# Designing an antibody Fv against a tRNA-binding protein

The target was a tRNA-binding protein from the Terrabacteria group: MGATSEDFQRLDIRVGKIVEVGELAQARKPSYRLTIDFGPLGRRRSVAAAKTNYGRDDLLNRQVVCVFNLPPRRVAGVLSEVLVLAATEADGTLRLLRPDTEAELGSQIT

The starting Fv, with heavy (HC) and light (LC) chains each numbered sequentially: VH: EVQLVESGAEVKKPGSSVKVSCKASGYTFIKYSIHWVRQAPGQGLEWMGGIVTLFGTTYYAQKFQGRVTITADESTSTAYMELSSLRSEDTAVYYCARVLRGPVSIFGVWGQGTTVTVSS VL: QSALTQPASVSGSLGQSVTISCTGTSSDVGYSYFVSWYQQHPGKAPNLMIYETYRSSGVSNRFSGSKSGNTASLTISGLQAEDEADYYCSSDARNDLVVFGGGTKLTVL

A model of the two together, with the target as the first chain:
């Protein structure tokens, strides 16, 4: 019934750093378009509904934790290639995950 | 020693279908997407589609929508591309390619190519 | 959809430098989009050379990529005979996850 260690190992979860933050017009929730640097893995785009409690300056250069092997989605015309992990509070507010101290970009979460 | 090994050359008649296999080895299959790219004689590269191997979610180029089917079998670490209603202009080399990492569209590993000839 | 435009051919002499361009609309090659470059020798599969600003593993530092506006460039310095090949750029596009440029044949004189 429950997930196994093998189930967890199927996900490819990596540390990245937000290097661009852009506006996302006409998104259903207040969202940013993000460019995230994963070091030698290259950059990826994402969309996160983080505008409620994060400004642009809060996000730039912040490390984040992302899932790499989910299907890409188009959100309001923007290709979202990775999922930025967050705790979702009851009112829908996102709290972004990051390493406790800075980690090498592209590091795998295990 | 990451490898993608494709099935052998095919000769097909117009109106039939072809299914090319791509056997992956040397890495964890479900962590990387597989895509298909073809190249007609003397022509450039043409993206056909791809599959997110973990979930089986597929993406197809608009040009091939309705004619191409891409699948993956985790138990054998093999991806497949089937092209139906073949015509002479489908004569090409068909490559499978693995993304560099995750479901992105940067192809770090390529199969050797499968020649498909459609002759009337 | 807009194609990525490459010159059909370029040439350069041994030891010189050559630059291959890849131009698209801002939705294909622009500030927010990433371009990769592939080399293909006759009868062989393509080989990833450059993605964004990074060289693929094992690729000589004679190869470098850059982008300015909606034009990406592949520069090959110190041309060698084995550099004679076809070169393709690629990016995502509005409706397709991947689009390739038309290809550029590099001749080494």
């Amino acid at each position: 019934m429950g997930a196994t260690s093998e189930d967890f190992q199927r996900l490819d979860i990596r540390v990245g750093k937000i290097v661009e933050v852009g506006e996302l017009a006409q998104a259903r929730k207040p969202s940013y378009r993000l460019t995230i640097d994963f070091g030698p893995l290259g950059r990826r785009r994402s969309v996160a509904a983080a505008k409620t409690n994060y400004g642009r300056d809060d996000l730039l250069n912040r490390q984040v934790v992302c899932v790499f092997n989910l299907p890409p989605r188009r959100v309001a015309g923007v290709l979202s290639e990775v999922l930025v992990l967050a705790a979702t509070e009851a009112d829908g507010t996102l709290r972004l995950l990051r390493p406790d101290t800075e980690a090498e970009l592209g590091s795998q979460i295990t | 020693e990451v490898q993608l090994v494709e099935s052998g050359a095919e000769v097909k008649k117009p109106g039939s279908s072809v299914k090319v296999s791509c056997k992956a080895s040397g890495y964890t299959f479900i962590k990387y997407s597989i895509h298909w790219v073809r190249q007609a004689p003397g022509q450039g590269l043409e993206w056909m589609g791809g599959i997110v191997t973990l979930f089986g979610t597929t993406y197809y180029a608009q040009k091939f929508q309705g004619r191409v089917t891409i699948t993956a079998d985790e138990s054998t670490s093999t991806a497949y591309m089937e092209l139906s209603s073949l015509r002479s202009e489908d004569t090409a080399v068909y490559y499978c390619a693995r993304v560099l990492r995750g479901p992105v569209s940067i192809f770090g590993v390529w199969g050797q190519g499968t020649t498909v000839t459609v002759s009337s | 959809q807009s194609a990525l435009t490459q010159p059909a051919s370029v040439s350069g002499s041994l030891g010189q430098s050559v630059t291959i361009s890849c131009t698209g609309t801002s939705s294909d090659v622009g500030y927010s989009y990433f371009v990769s470059w592939y080399q293909q020798h006759p009868g062989k599969a393509p080989n990833l050379m450059i993605y964004e600003t990074y060289r693929s593993s094992g690729v000589s530092n004679r190869f470098s990529g850059s982008k300015s506006g909606n034009t990406a460039s592949l520069t090959i310095s110190g041309l060698q005979a084995e550099d004679e090949a076809d070169y393709y750029c690629s990016s995502d596009a509005r409706n397709d996850l991947v689009v390739f440029g038309g290809g550029t044949k590099l001749t080494v004189l």

All structures and binding effects here were computed, and confirming them would take experiments.

## CDR-H3 and the CDR-H1, L1 and L2 loops

The first mutant paired HC I30W in CDR-H1 with LC E52H in CDR-L2, and predicted affinity fell. Neither it nor the starting Fv could be placed reliably on the target, so contacts offered no explanation. The start remained the incumbent.

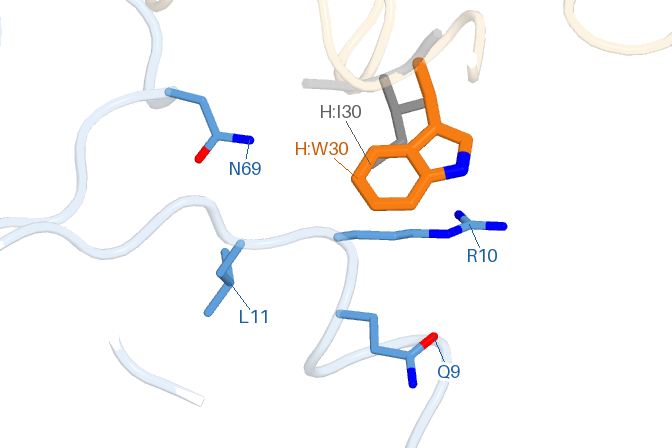
HC I30W, with the old side chain gray, the new one orange, and target Q9, R10, L11 and N69 blue. Each close-up shows one of several predicted models, with close polar atoms joined by dashes; only those that persist from model to model count as bonds in the text.

With HC R101G in CDR-H3, predicted affinity rose sharply, making this mutant the incumbent. A well-defined complex emerged, in which the HC G101 backbone hydrogen-bonded to target R44. Removing a long, positive side chain plausibly let the loop approach that arginine.

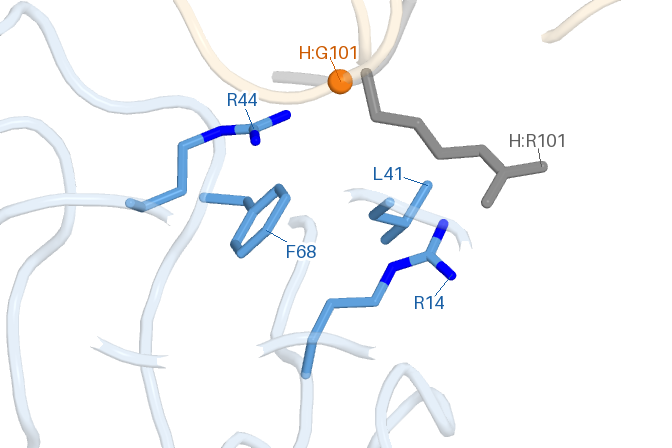
HC R101G with target R14, L41, R44 and F68.

Combining HC G101R with LC F34I in CDR-L1 brought a steep fall in predicted affinity. In the incumbent, HC G101 bonded to target R44 and LC F34 lay against target R43, R44 and R45; the mutant had no dependable placement. The restored arginine, the lost aromatic ring or both could have been responsible.

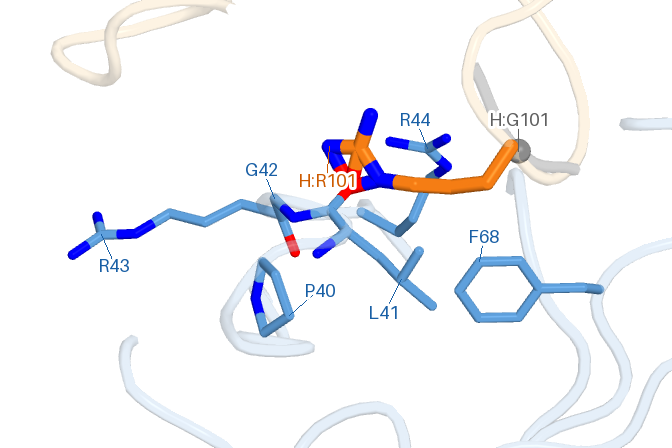
HC G101R with target P40 through R44 and F68.

The next mutant carried HC P103S in CDR-H3 and LC G30D in CDR-L1. Predicted affinity rose, and both were kept. HC P103 had rested on target P72, whereas serine only grazed target R44 and E81. LC D30 formed a salt bridge to target R33, where glycine had made no lasting contact.

Nearby, HC G102 gained a backbone hydrogen bond to target R44, HC V104 shifted from target R44 to P72, and HC Y59 left target P71. The benefit could have come from the resettled loop or the added charge.

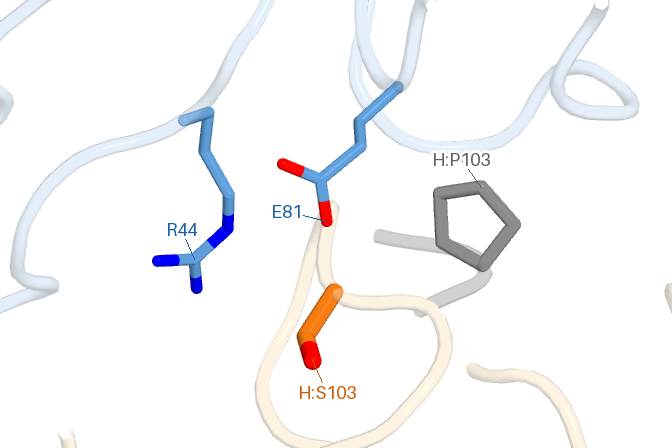
HC P103S with target R44 and E81, the old binder overlaid on the new pose.

HC V104K, also in CDR-H3, made predicted affinity fall sharply. Valine had packed against target P72 and E81, while the lysine mutant lacked a clear binding mode. Despite the nearby glutamate, this spot seemed to prefer a compact nonpolar group.

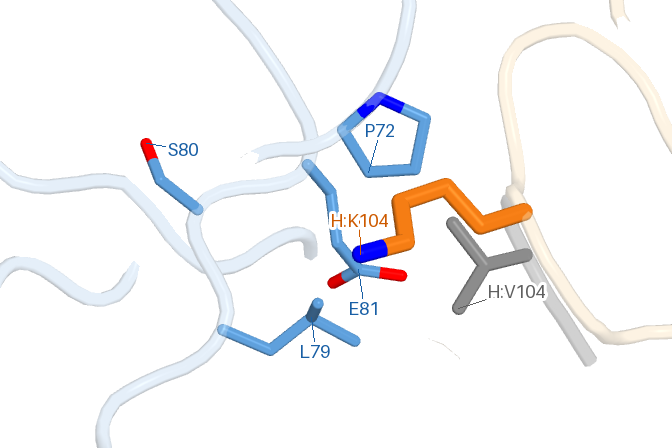
HC V104K overlaid on the earlier pose, with target P72, L79, S80 and E81.

## CDR-H1, CDR-H2 and the light-chain loops

After HC K31D in CDR-H1, predicted affinity fell a long way. Lysine had hydrogen-bonded to the backbone of target Q9 and packed against target D12; with aspartate, no convincing complex formed. Repulsion from target D12 was a likely cause.

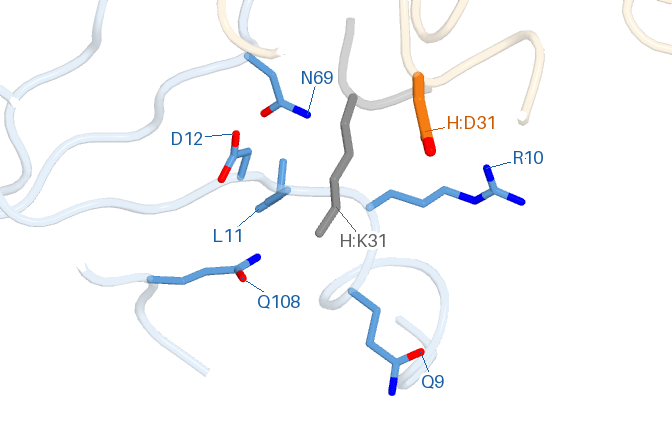
HC K31D with target Q9 through D12, N69 and Q108.

HC L54D in CDR-H2 came together with LC D30S, and predicted affinity fell steeply. The incumbent's leucine leaned on target R10 and its aspartate paired with target R33, but the mutant's placement was uncertain. Lost packing and lost charge could not be separated as causes.

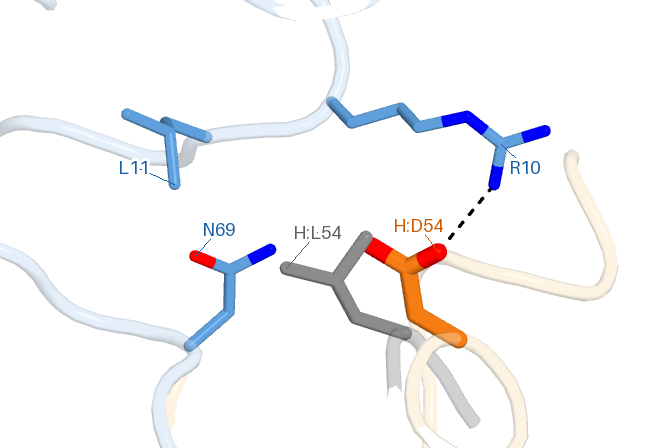
HC L54D with target R10, L11 and N69.

LC T53D in CDR-L2 produced a rise in predicted affinity and joined the incumbent. Threonine had had no steady partner, whereas aspartate made a salt bridge to target R43. LC Y54 also settled against that arginine, and HC V104 gained a backbone hydrogen bond to target E81. These gains apparently outweighed losing the bridge from LC D30 to target R33.

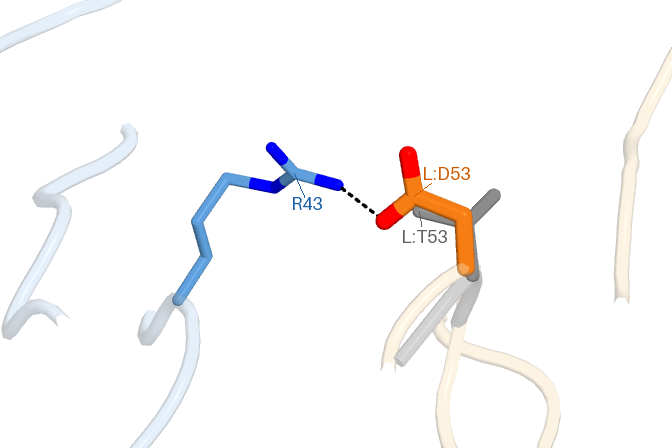
LC T53D with target R43.

For the CDR-H2 pair HC F55Y and HC Y59K, predicted affinity fell greatly. HC F55 had covered target L70 and P71, while HC Y59 had packed against target P72 and hydrogen-bonded to its backbone. The mutant sat differently, with HC Y55 hydrogen-bonded to target D7 and HC K59 making no persistent contact. Added polarity probably suited this nonpolar patch poorly, though neither replacement was tested alone.

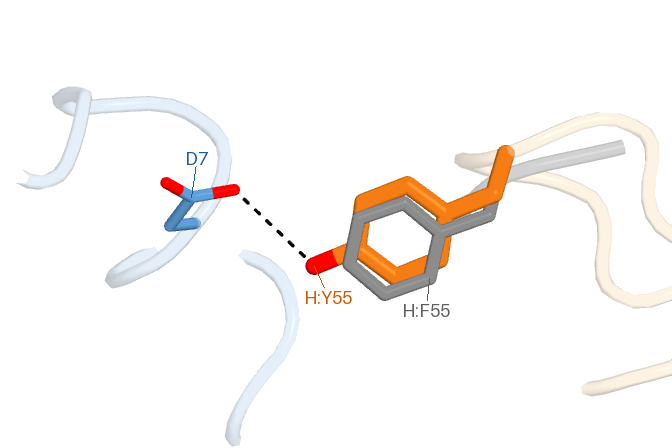
HC F55Y with target D7, the old binder overlaid on the new pose.

## Around target R10, R43 and R44

When HC L54A was combined with HC G101R, predicted affinity fell sharply. Alanine exchanged leucine's packing on target R10 for a backbone hydrogen bond. HC R101 kept the backbone bond to target R44, formed a salt bridge to target D12 and touched target F68, but lay near the like charge of target R14.

HC K31 gained a hydrogen bond to the target L11 backbone, while HC V104 lost its hold on target E81. Repulsion and lost packing may have outweighed the new contacts.

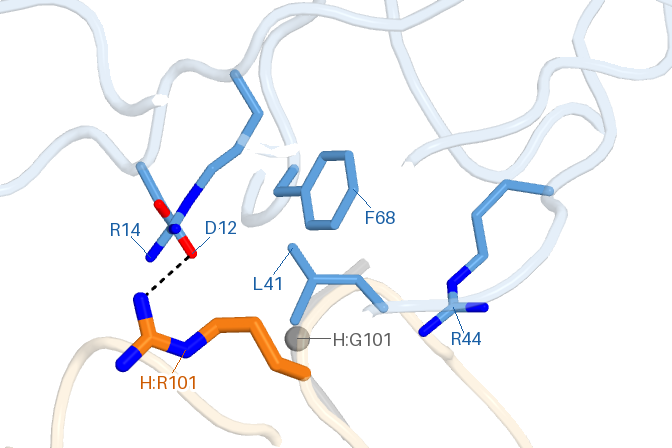
HC G101R with target D12, R14, L41, R44 and F68.

LC E52W left predicted affinity essentially unchanged, so the incumbent stood. Glutamate's salt bridge to target R43 gave way to tryptophan packing against target T35 and R43, and LC D30 regained target R33. The exchange appeared roughly even.

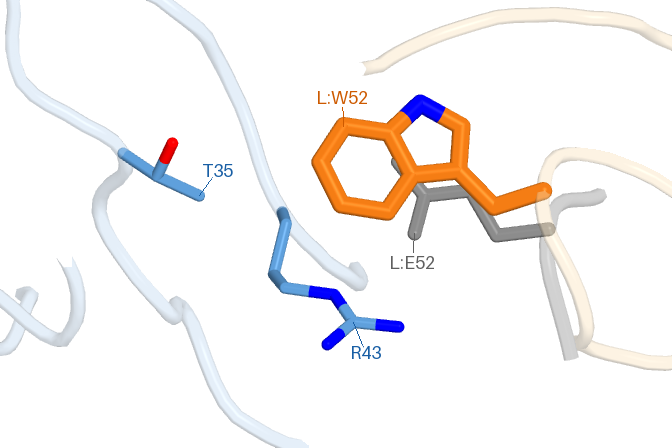
LC E52W with target T35 and R43.

With HC L54G alone, predicted affinity fell. Glycine made a backbone hydrogen bond to target R10 in place of leucine's packing, and HC V104 lost its bond to target E81. Consistent with the aspartate and alanine mutants, this suggested that a sizeable nonpolar side chain was useful against the arginine.

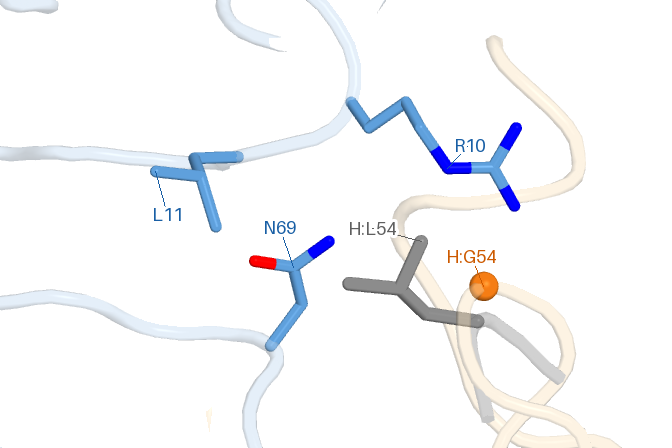
HC L54G with target R10, L11 and N69.

Pairing HC Y59F with HC G102L in CDR-H3 led to a large fall in predicted affinity. Phenylalanine packed against target P71 and P72 but lacked tyrosine's hydroxyl for bonding to the backbone. Leucine retained glycine's backbone bond to target R44 and added packing on target D12, R14 and F68.

Although LC D30 recovered target R33, backbone bonds vanished from HC I30, G101 and V104 to target N69, R44 and E81, respectively. Crowding in the loop, the missing hydroxyl or both may have been costly.

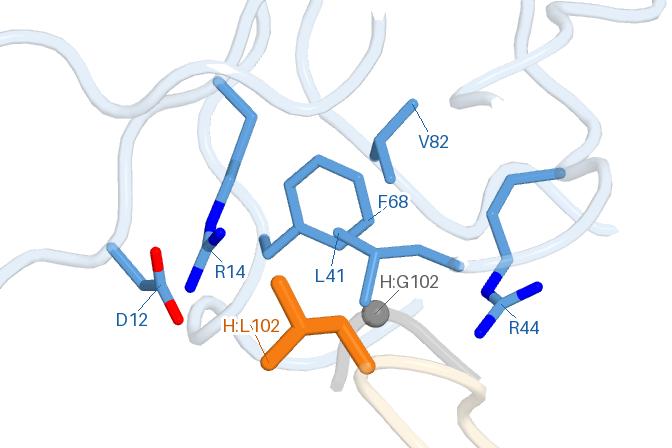
HC G102L with target D12, R14, R44 and F68.

Under HC G101P, predicted affinity held about level, and glycine was retained. Proline preserved the backbone bond to target R44 and added contact with target F68. LC D30 regained its bridge to target R33, while HC V104 lost its bond to target E81. HC position 101 thus seemed to tolerate a compact, uncharged residue even without glycine's flexibility.

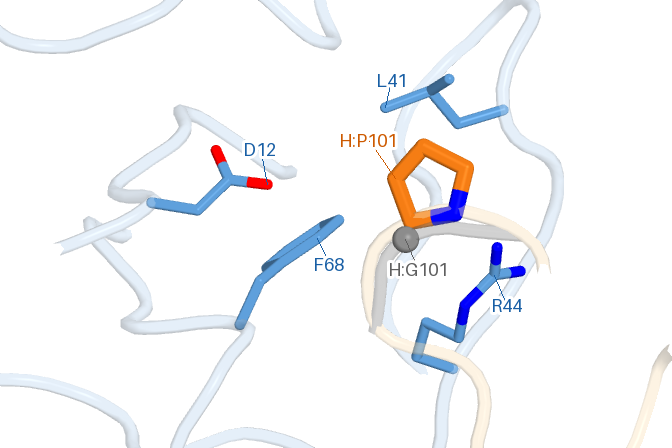
HC G101P with target D12, L41, R44 and F68.

## CDR-L1 and the interface margins

Another mutant joined HC G108D in CDR-H3 to LC S32D in CDR-L1. Its predicted affinity rose, and it became the incumbent. HC position 108 had no stable target contact before or after. LC S32 had only brushed target R33 and R45, whereas aspartate made a backbone hydrogen bond to target R45. Negative charge plausibly suited these arginines, but neither replacement could be credited alone.

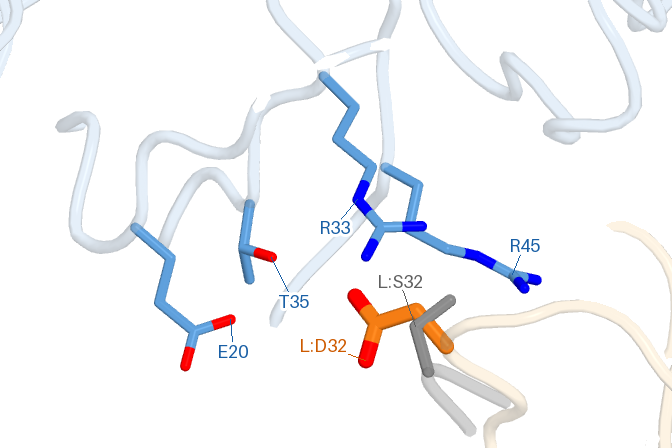
LC S32D with target E20, R33, T35 and R45.

HC T58P in CDR-H2 made no appreciable difference to predicted affinity and was not adopted. Neither threonine nor proline engaged the target steadily, and new packing between HC L54 and target N69 brought no evident benefit.

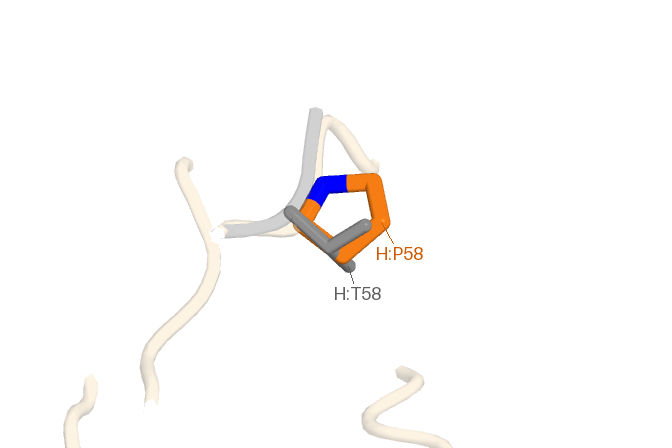
HC T58P, with no target residue near enough to draw.

## The whole interface

The best design carried HC R101G, P103S and G108D with LC G30D, S32D and T53D. Its predicted affinity stood far above that of the start, and its interface was modelled with confidence.

Its sequence was: VH: EVQLVESGAEVKKPGSSVKVSCKASGYTFIKYSIHWVRQAPGQGLEWMGGIVTLFGTTYYAQKFQGRVTITADESTSTAYMELSSLRSEDTAVYYCARVLGGSVSIFDVWGQGTTVTVSS VL: QSALTQPASVSGSLGQSVTISCTGTSSDVDYDYFVSWYQQHPGKAPNLMIYEDYRSSGVSNRFSGSKSGNTASLTISGLQAEDEADYYCSSDARNDLVVFGGGTKLTVL

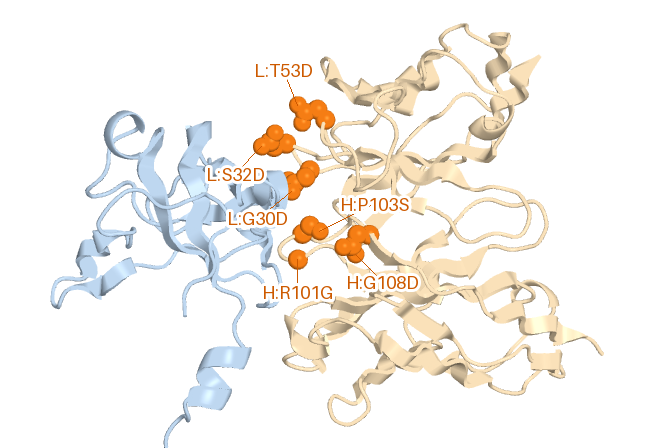
The final complex, with the target pale blue, the binder pale orange and side chains that differ from the start as orange spheres.

At the target's R43–R45 strand, the predictions favored small, uncharged residues at HC 101 and 102, whose backbones bonded to target R44. Around them, acidic and aromatic residues met the arginines: LC E52, D53 and Y54 at target R43, and LC D32, F34 and D92 at target R45. Tryptophan served about as well at LC 52.

On the target's L70–P72 loop, the favored design used the largely nonpolar surfaces of HC V52, F55, T57, Y59 and V104. Toward target R10 it presented hydrophobic HC I30 and L54 and the framework acid HC E74, while HC K31 lay against target D12.

The predictions argued against arginine at HC 101, lysine at HC 104, aspartate at HC 31 and removing the side chain at HC 54. Paired replacements also cast doubt on bulk at HC 102, added polarity at HC 55, and giving up HC Y59 or LC F34. Overall, they favored acids on the light chain near the target's arginines, with the heavy chain's nonpolar packing left intact.